Engineer: The target is the B12-binding N-terminal domain-containing protein from Alkalibaculum bacchi, possibly just one domain of it: MKTIGVKNNECIVDYDELSKVVGNLDKDQIIHICQGFVNGDLDDDMKEVFIKAMKDGVDRVTKRFECGEYNIKDIIFMRDILDKVMKMIEVAMYRSSF

The starting binder is an antibody Fv, with each chain numbered sequentially: VH: EVQLEESGGGLVTPGGSLRLSCAASGYAMILYEMSWVRQTPEKRLEWVAFIEYKKSEKSYPDTVKGRFTISRDDAKNTLYLQMSSLQSEDTAMYYCTREILFSMDYWGRGTTLTVSS VL: QAVVTQESALTTSPGETVTLTCRSSTGSKIGGLMKNWVQEKPDHLFTGLIGAFNLRLAGVPVRFSGSLIGGKAALTITGAQTEDEAIYFCALPSRRSWVFGGGTKLTVL

This is the structural model for those sequences.
Amino acid sequence: MKTIGVKNNECIVDYDELSKVVGNLDKDQIIHICQGFVNGDLDDDMKEVFIKAMKDGVDRVTKRFECGEYNIKDIIFMRDILDKVMKMIEVAMYRSSF
Amino acid sequence: EVQLEESGGGLVTPGGSLRLSCAASGYAMILYEMSWVRQTPEKRLEWVAFIEYKKSEKSYPDTVKGRFTISRDDAKNTLYLQMSSLQSEDTAMYYCTREILFSMDYWGRGTTLTVSS
Amino acid sequence: QAVVTQESALTTSPGETVTLTCRSSTGSKIGGLMKNWVQEKPDHLFTGLIGAFNLRLAGVPVRFSGSLIGGKAALTITGAQTEDEAIYFCALPSRRSWVFGGGTKLTVL
Repeated sequence: MKTIGVKNNECIVDYDELSKVVGNLDKDQIIHICQGFVNGDLDDDMKEVFIKAMKDGVDRVTKRFECGEYNIKDIIFMRDILDKVMKMIEVAMYRSSF
Repeated sequence: EVQLEESGGGLVTPGGSLRLSCAASGYAMILYEMSWVRQTPEKRLEWVAFIEYKKSEKSYPDTVKGRFTISRDDAKNTLYLQMSSLQSEDTAMYYCTREILFSMDYWGRGTTLTVSS
Repeated sequence: QAVVTQESALTTSPGETVTLTCRSSTGSKIGGLMKNWVQEKPDHLFTGLIGAFNLRLAGVPVRFSGSLIGGKAALTITGAQTEDEAIYFCALPSRRSWVFGGGTKLTVL
């Protein structure tokens, strides 16, 4: 089991499930998992898994757009999700840097 | 497969202008941030321009601000760098780069700009 | 703007483990996790190796790993090979910008 999130008070990361969630444009679930990331619920290994799953999920969205399963509105929606994820990470990471 | 191919480099005299292009293939550029990075003859890497997908969010270091303009045409999957008031210090190999989630994952092959009298 | 500092040169032998380090002038643990590693081979072939949060980028051999050592970003090559002879740049993203280190020339003899 490798799902990113909180389960039985443990933070568990599932690369396969997260990349599918991202590829399916599931905004609420993506943001929920990202909250675990920024709250420090994930250790460094799990943070790496989260970033990889996000990137690979975006690649899947691109492929679905190229084959016609997704249209430009789906791409814009994915971009809005990414902007929110990146902003959440920036706020959590950069406010204490320097 | 993801590929980035720069073009438009050449020899320019000081004060001249040139536009570089970067053709992206194998992905939808709109999902990604992109940058121009140059490598000087001294082998130093210098970031020179950044653009996010919204086109309105651009950034430049002070060394090129006001002289360089980055732009993107997502329908053509193409990135541009318009350079003006070129100086000898701008001589370099210019690369476009792709980034997502704070990670710079792909680089182009580069195009050479030489600014010389 | 921050200054990113790397060793200028390192030498290793095939099969050995070598670690390159990257320090920023404004240093922080967060900044260490954001640093990227890029490899330059002849002729001007640049390849992303390590992204933010020590992510090994697609197609990069498993012998390359990123880590945080004493708050500094580190690139470790476990079992170096002769084709790993290259220049390795550390890059620090900042809000919509990048700062590069001077690069480490790795020689594999």

Where does it sit?

Analyst: On a helical face, where the target's Ile51, Val58, Ile75, Met86, Ile89 and Met93 lie among charged residues such as Lys55, Arg79, Asp83 and Glu90. Every structure and binding verdict here comes from computation, not experiment. Binder residues are marked heavy or light, and the rest belong to the target. The template is the best design so far.

Engineer: Does heavy Phe102→Tyr enhance predicted affinity over the starting design?

Analyst: Yes, greatly. This CDR-H3 ring keeps Met86 and Ile89 and trades Glu90 for Met93, plausibly a better partner for an aromatic face. Elsewhere, heavy Ala28 gains a backbone hydrogen bond to Glu66, and heavy Glu33 escapes the like charge of Asp83. This mutant becomes the template.

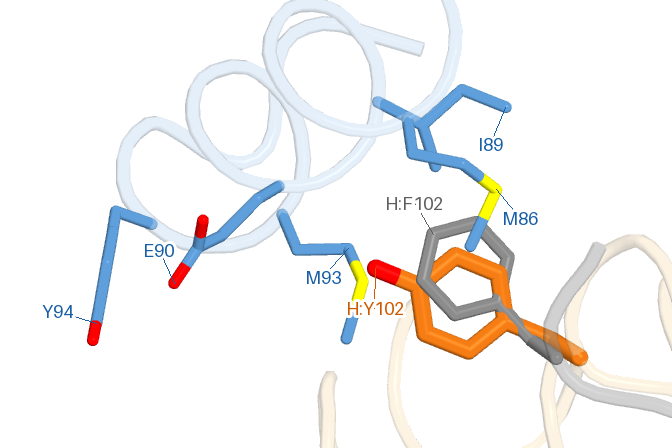
Heavy Phe102→Tyr by target Met86, Ile89, Glu90 and Met93, with the old side chain gray, the new orange and the target blue. Only one of the repeated predictions is pictured each time, with dashes for its possible hydrogen bonds; the text follows the consensus of the predictions, so the two can differ.

Engineer: Assume heavy Leu31→Ser, heavy Tyr102→Pro and light Ile30→Val are introduced. Is binding predicted to drop?

Analyst: Yes, sharply. Heavy Leu31 in CDR-H1 fills a patch around Val58, Ile75 and Met78, while the other two touch Met93. None of the smaller replacements holds a stable contact, and the pose shifts. Lost hydrophobic packing is the likely cause.

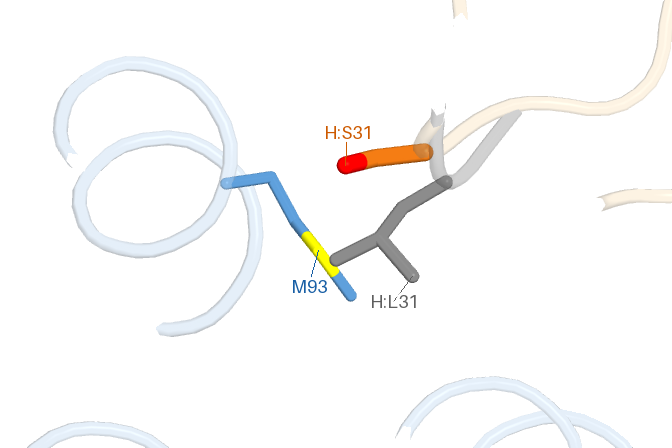
Heavy Leu31→Ser, with the old binder overlaid on the new pose and target Met93 drawn.

Engineer: Is light Leu55→Asn predicted to bind worse than the template?

Analyst: Yes, worse. In CDR-L2, leucine rests against Glu48 and Lys52. Asparagine touches Ile51 and Lys52 and hydrogen-bonds to Lys55, but heavy Ala28 loses Glu66. The new bond apparently does not make up for the altered packing.

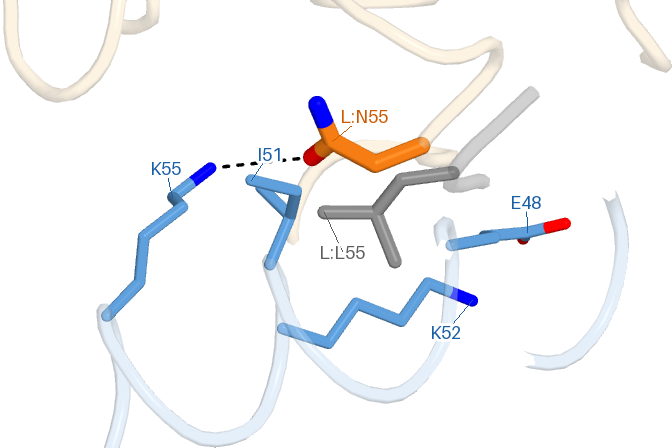
Light Leu55→Asn among target Glu48, Ile51, Lys52 and Lys55.

Engineer: Do heavy Leu31→Ile, light Ile30→Phe and light Leu55→Val together improve predicted affinity?

Analyst: No, they diminish it. Heavy Ile31 gains a backbone hydrogen bond to Arg79 but loses Val61 and Thr62. Light Phe30 keeps Met93 while losing Ser96 and Phe98, and light Val55 adds Ile51. All remain hydrophobic, so shape may matter.

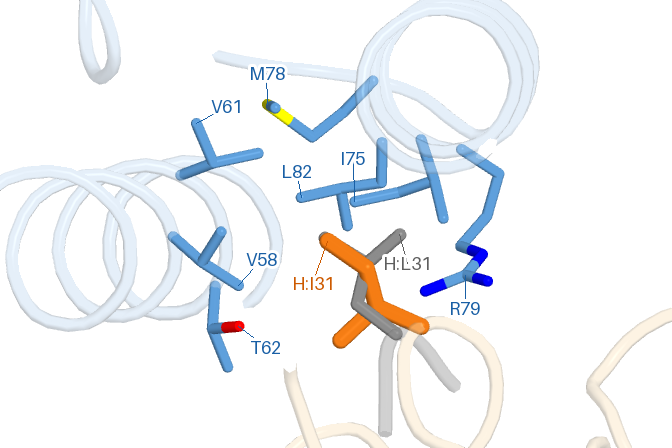
Heavy Leu31→Ile near target Val58, Val61, Thr62, Ile75 and Arg79.

Engineer: Suppose we make heavy Ile100→Phe. Is binding expected to fall?

Analyst: Yes, steeply. The CDR-H3 isoleucine lies against Lys55 and Val58, and with phenylalanine no reliable pose emerges. The ring may be hard to accommodate with these neighbours, though there are no new contacts to confirm that.

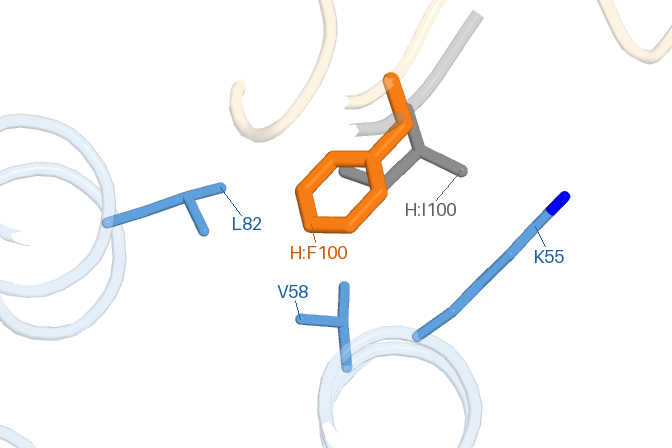
Heavy Ile100→Phe near target Lys55, Val58 and Leu82.

Engineer: Is light Leu55→Ile a worse binder in the predictions?

Analyst: Yes, worse. The pose shifts, taking this residue from Glu48 and Lys52 to Arg79 and Leu82. The two side chains are isomers, so leucine's shape may help seat the loop.

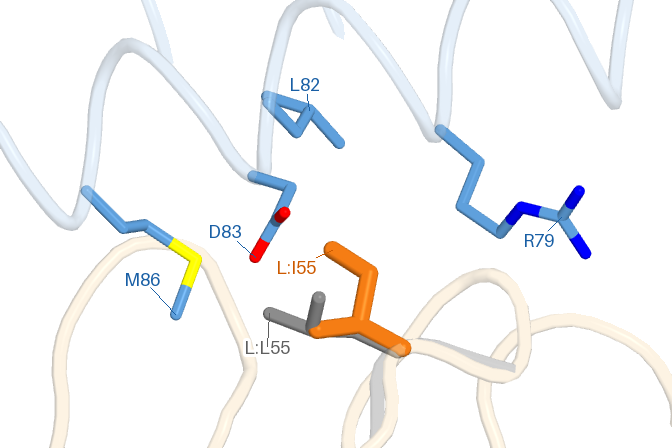
Light Leu55→Ile by target Arg79 and Leu82, with the old binder overlaid on the new pose.

Engineer: Does combining heavy Lys54→Arg, heavy Tyr102→Arg and light Leu55→Val enhance modelled affinity?

Analyst: No, it declines. The pose moves, and heavy 54 in CDR-H2 exchanges its Asp83 salt bridge for Ile72 and Ile76. Heavy Arg102 only grazes Met86 and Glu90, while light Val55 adds Ile51. Losing both the bridge and the ring's packing probably hurts.

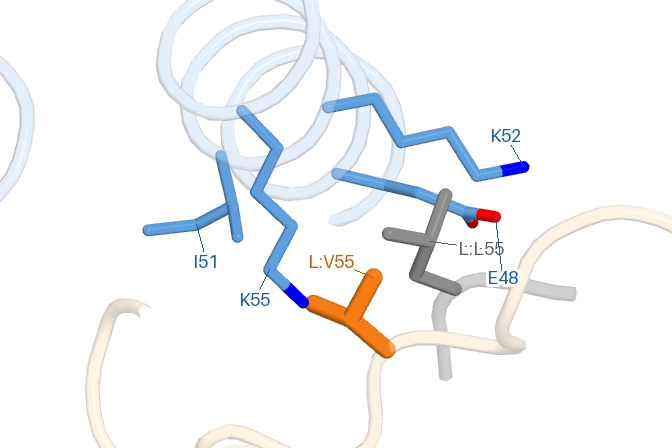
Light Leu55→Val beside target Glu48, Ile51 and Lys52.

Engineer: Assume heavy Tyr102→His, light Ile30→Leu and light Leu33→Arg. Is a drop predicted?

Analyst: Yes, a large one. Heavy His102 hydrogen-bonds to Glu90 but gives up Ile89 and Met93. In CDR-L1, light Leu30 retains only Met93, and light Arg33 turns a glancing contact with Asp44 into a salt bridge. The polar gains seem not to repay the lost packing.

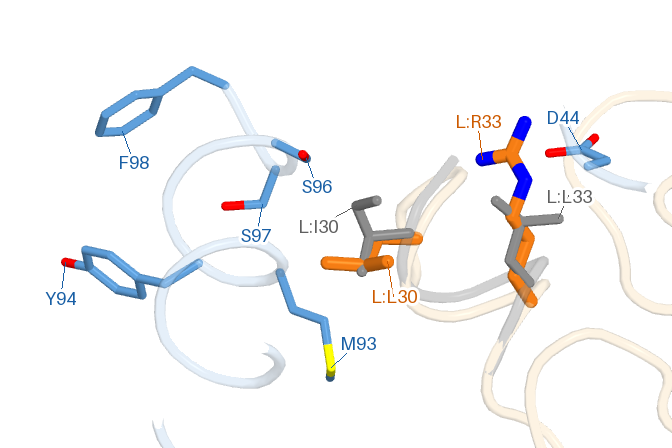
Light Ile30→Leu and Leu33→Arg near target Asp44, Met93 and Phe98.

Engineer: Is the mutant with heavy Leu101→Asp, heavy Tyr102→His and light Arg95→Lys predicted to be worse?

Analyst: Yes, far worse, with no dependable pose. In the template, heavy Leu101 lies against Met54, Lys55 and Met86, and light Arg95 pairs with Glu90. Burying a carboxylate between methionines should be costly, but the other mutations may contribute too.

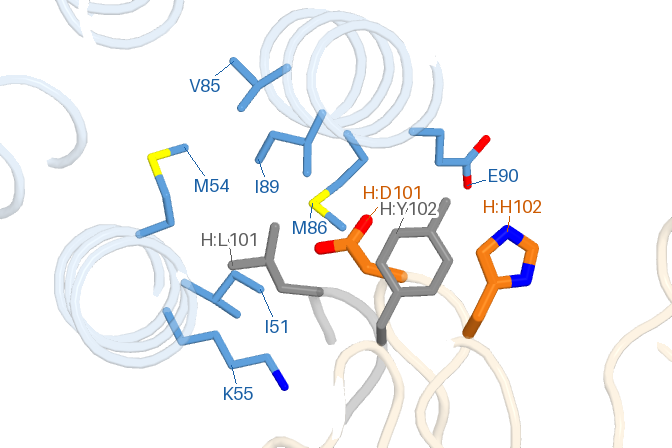
Heavy Leu101→Asp and Tyr102→His near target Met54, Met86 and Ile89.

Engineer: Do heavy Leu31→Phe, Tyr53→Trp and Tyr102→Val raise predicted affinity?

Analyst: No, they lower it greatly, and the model cannot place the binder convincingly. Heavy Tyr53 in the template touches Arg79 and Leu82 and hydrogen-bonds to the backbone of Leu82 and Asp83. Enlarging two packed residues while shrinking another may spoil the fit.

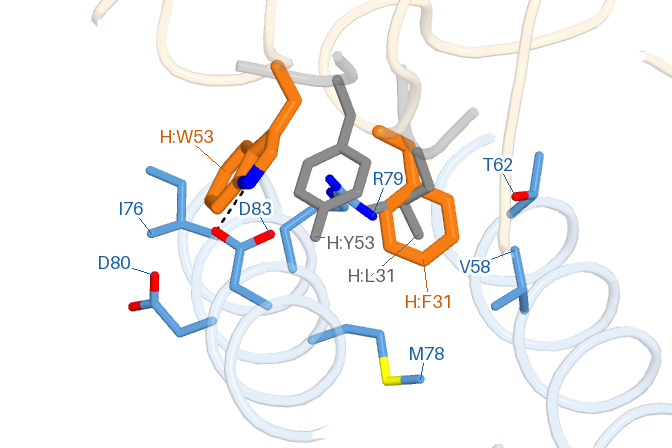
Heavy Leu31→Phe and Tyr53→Trp near target Val58, Met78, Arg79 and Asp83.

Engineer: Say we introduce heavy Ile30→Gln, heavy Ile100→Glu and light Asn54→Lys. Is binding expected to drop?

Analyst: Yes, heavily, and no credible pose remains. Light Asn54 only brushes Glu48, but heavy Ile30 covers Ile75 and heavy Ile100 covers Lys55 and Val58. Polar replacements probably suit those greasy spots poorly, even with a lysine nearby.

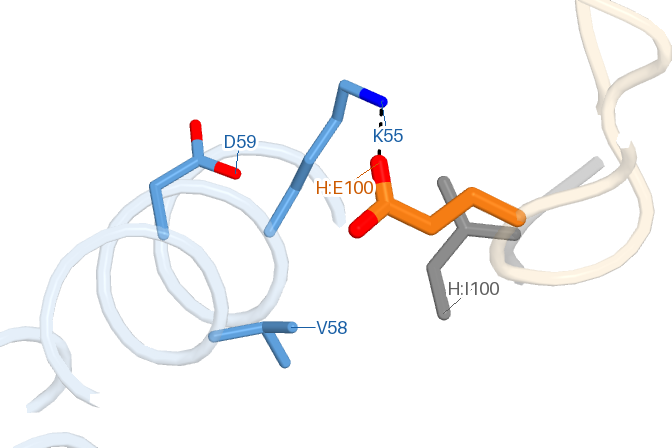
Heavy Ile100→Glu near target Lys55, Val58 and Asp59.

Engineer: Is the mutant with heavy Ile30→Trp, light Met34→Trp and light Pro93→Leu worse in the model?

Analyst: Yes, much worse. Heavy Trp30 adds Ile72 to Ile75, light Trp34 keeps Met93, and light Leu93 loses the proline's faint touch on Met93. Heavy Ala28 lets go of Glu66, and heavy Tyr53 stops packing against Leu82. These modest changes do not readily explain so large a fall.

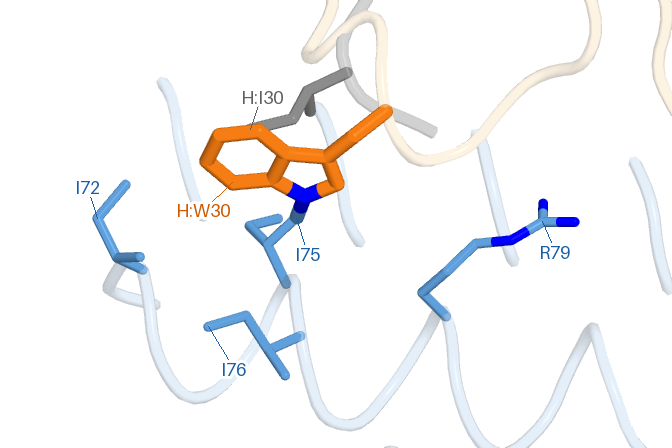
Heavy Ile30→Trp beside target Ile72 and Ile75.

Engineer: Does light Phe53→Asn enhance predicted affinity?

Analyst: No, it is greatly diminished, with no trustworthy pose. This CDR-L2 ring sits against Phe37, Lys47, Ile51 and Phe98. A small amide cannot cover that largely nonpolar surface, which suggests the ring is an anchor.

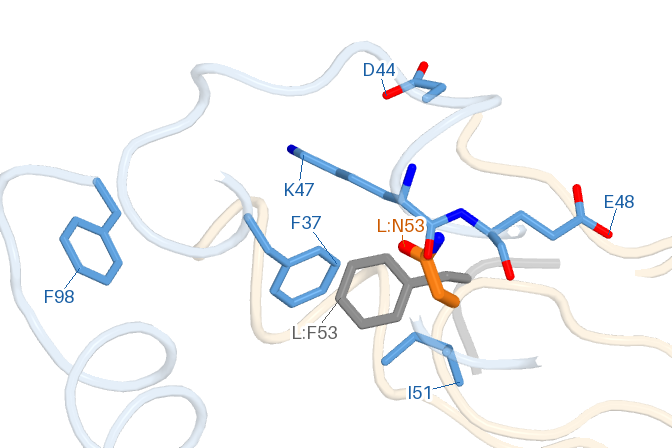
Light Phe53→Asn near target Phe37, Lys47, Ile51 and Phe98.

Engineer: Assume heavy Asp105→Leu. Is binding predicted to fall?

Analyst: Yes, by a wide margin. The CDR-H3 aspartate forms a salt bridge with Lys55. Leucine makes no lasting contact and the binder adopts a different pose, so that charge pair probably helps orient it.

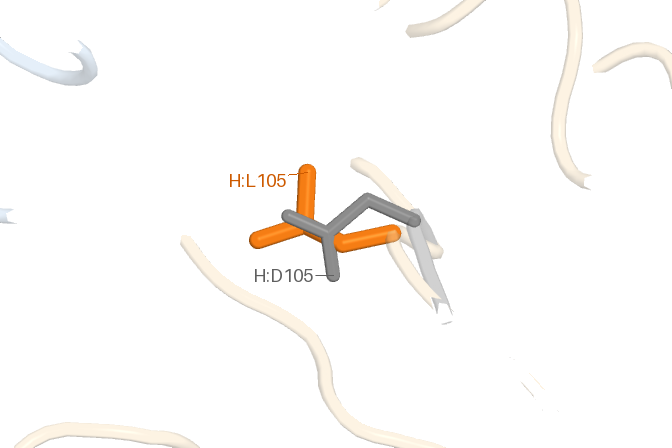
Heavy Asp105→Leu, with the old binder overlaid on the new pose and no target residue near enough to draw.

Engineer: Is the mutant with heavy Leu31→Phe, Ile100→Leu and Tyr102→Leu expected to bind worse?

Analyst: Yes, far worse. The binder docks differently. Heavy Phe31 moves to the patch around Phe37, heavy Leu100 to Met86 and Ile89, and heavy Leu102 to Lys55. Hydrophobic character alone apparently does not preserve the arrangement.

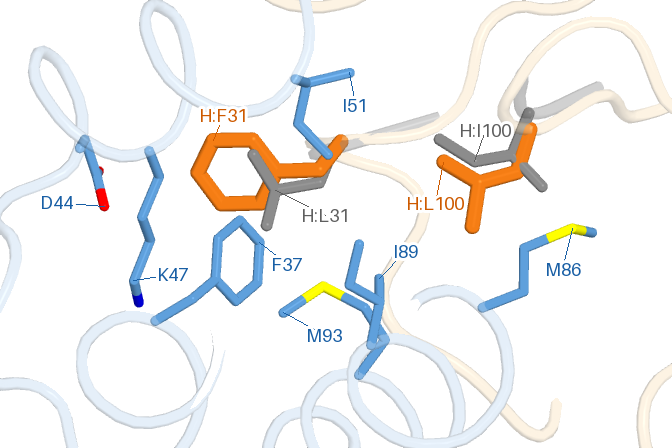
Heavy Leu31→Phe and Ile100→Leu by target Phe37, Met86 and Ile89, with the old binder overlaid on the new pose.

Engineer: Do heavy Tyr27→Met, Leu31→Phe and Tyr102→Leu improve modelled affinity?

Analyst: No, it falls sharply, and the pose is unresolved. Heavy Tyr27 hardly reaches Glu66, so the two well-packed positions are likelier causes, though this mutant cannot separate them.

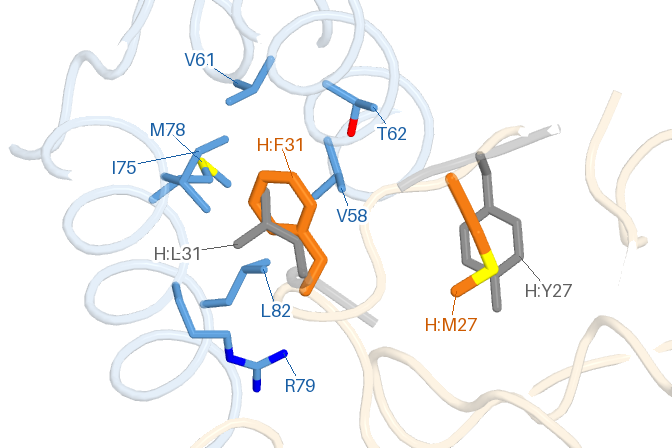
Heavy Leu31→Phe and Tyr27→Met near target Val58, Thr62 and Ile75.

Engineer: Suppose we make heavy Tyr53→Thr, heavy Lys54→Pro and light Arg95→Tyr. Is a drop predicted?

Analyst: Yes, a steep one. Both heavy residues now touch only Arg79, losing the backbone hydrogen bonds and the Asp83 salt bridge. In CDR-L3, light 95 loses its bridge to Glu90. Heavy Tyr102 picks up a hydrogen bond there, apparently too little compensation.

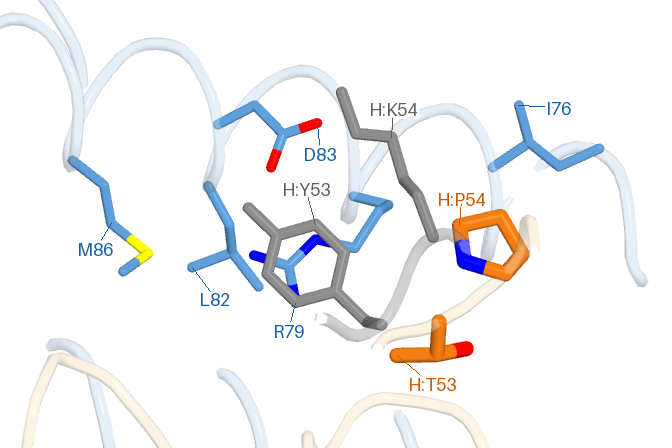
Heavy Tyr53→Thr and Lys54→Pro near target Arg79, Leu82 and Asp83.

Engineer: Is the mutant with heavy Ala28→Ile, Tyr53→Arg and Ile100→Phe predicted to be worse?

Analyst: No, it is better, and becomes the template. Heavy Ile28 trades Glu66 for Thr62, Phe65 and Ile75. Heavy Arg53 still touches Arg79 and hydrogen-bonds to the Leu82 backbone. Heavy Phe100 keeps Lys55 and Val58 and adds Met54 and Leu82. Broader hydrophobic packing may explain the gain, but no single mutation can be credited. Since heavy Ile100→Phe alone fares badly, its effect seems to depend on its partners.

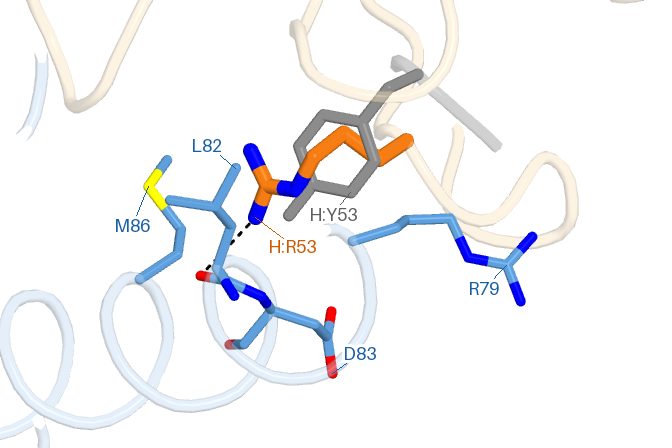
Heavy Tyr53→Arg beside target Arg79, Leu82 and Asp83.

Engineer: Which design is best overall?

Analyst: That one, with heavy Ala28→Ile, Tyr53→Arg, Ile100→Phe and Phe102→Tyr. It is predicted to bind far better than the start, with a confidently modelled interface.

Its sequence is: VH: EVQLEESGGGLVTPGGSLRLSCAASGYIMILYEMSWVRQTPEKRLEWVAFIERKKSEKSYPDTVKGRFTISRDDAKNTLYLQMSSLQSEDTAMYYCTREFLYSMDYWGRGTTLTVSS VL: QAVVTQESALTTSPGETVTLTCRSSTGSKIGGLMKNWVQEKPDHLFTGLIGAFNLRLAGVPVRFSGSLIGGKAALTITGAQTEDEAIYFCALPSRRSWVFGGGTKLTVL

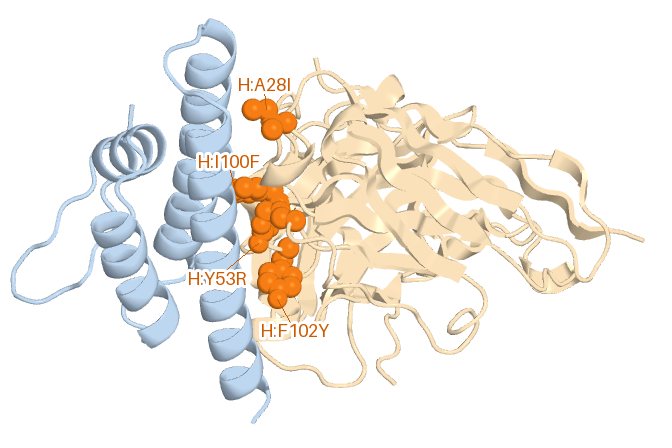
The final complex, with the target pale blue, the binder pale orange and the side chains that differ from the start as orange spheres.

Engineer: So what does this target want from a binder?

Analyst: The predictions favor well-fitted hydrophobic side chains bordered by charge pairs. Single mutations support tyrosine at heavy 102 against Met86, Ile89 and Met93, phenylalanine at light 53 against Phe37 and Ile51, leucine at light 55 by Glu48 and Lys52, and aspartate at heavy 105 for Lys55.

Grouped mutations suggest, less firmly, keeping leucine at heavy 31 and 101, with positive charges at heavy 54 for Asp80 or Asp83 and at light 95 for Glu90. Heavy Ile28, Arg53 and Phe100 are favored as a set.

The predictions argue against shrinking the aromatic anchors, trading nonpolar packing for polar contacts, removing those salt bridges, or treating similar hydrophobic residues as interchangeable.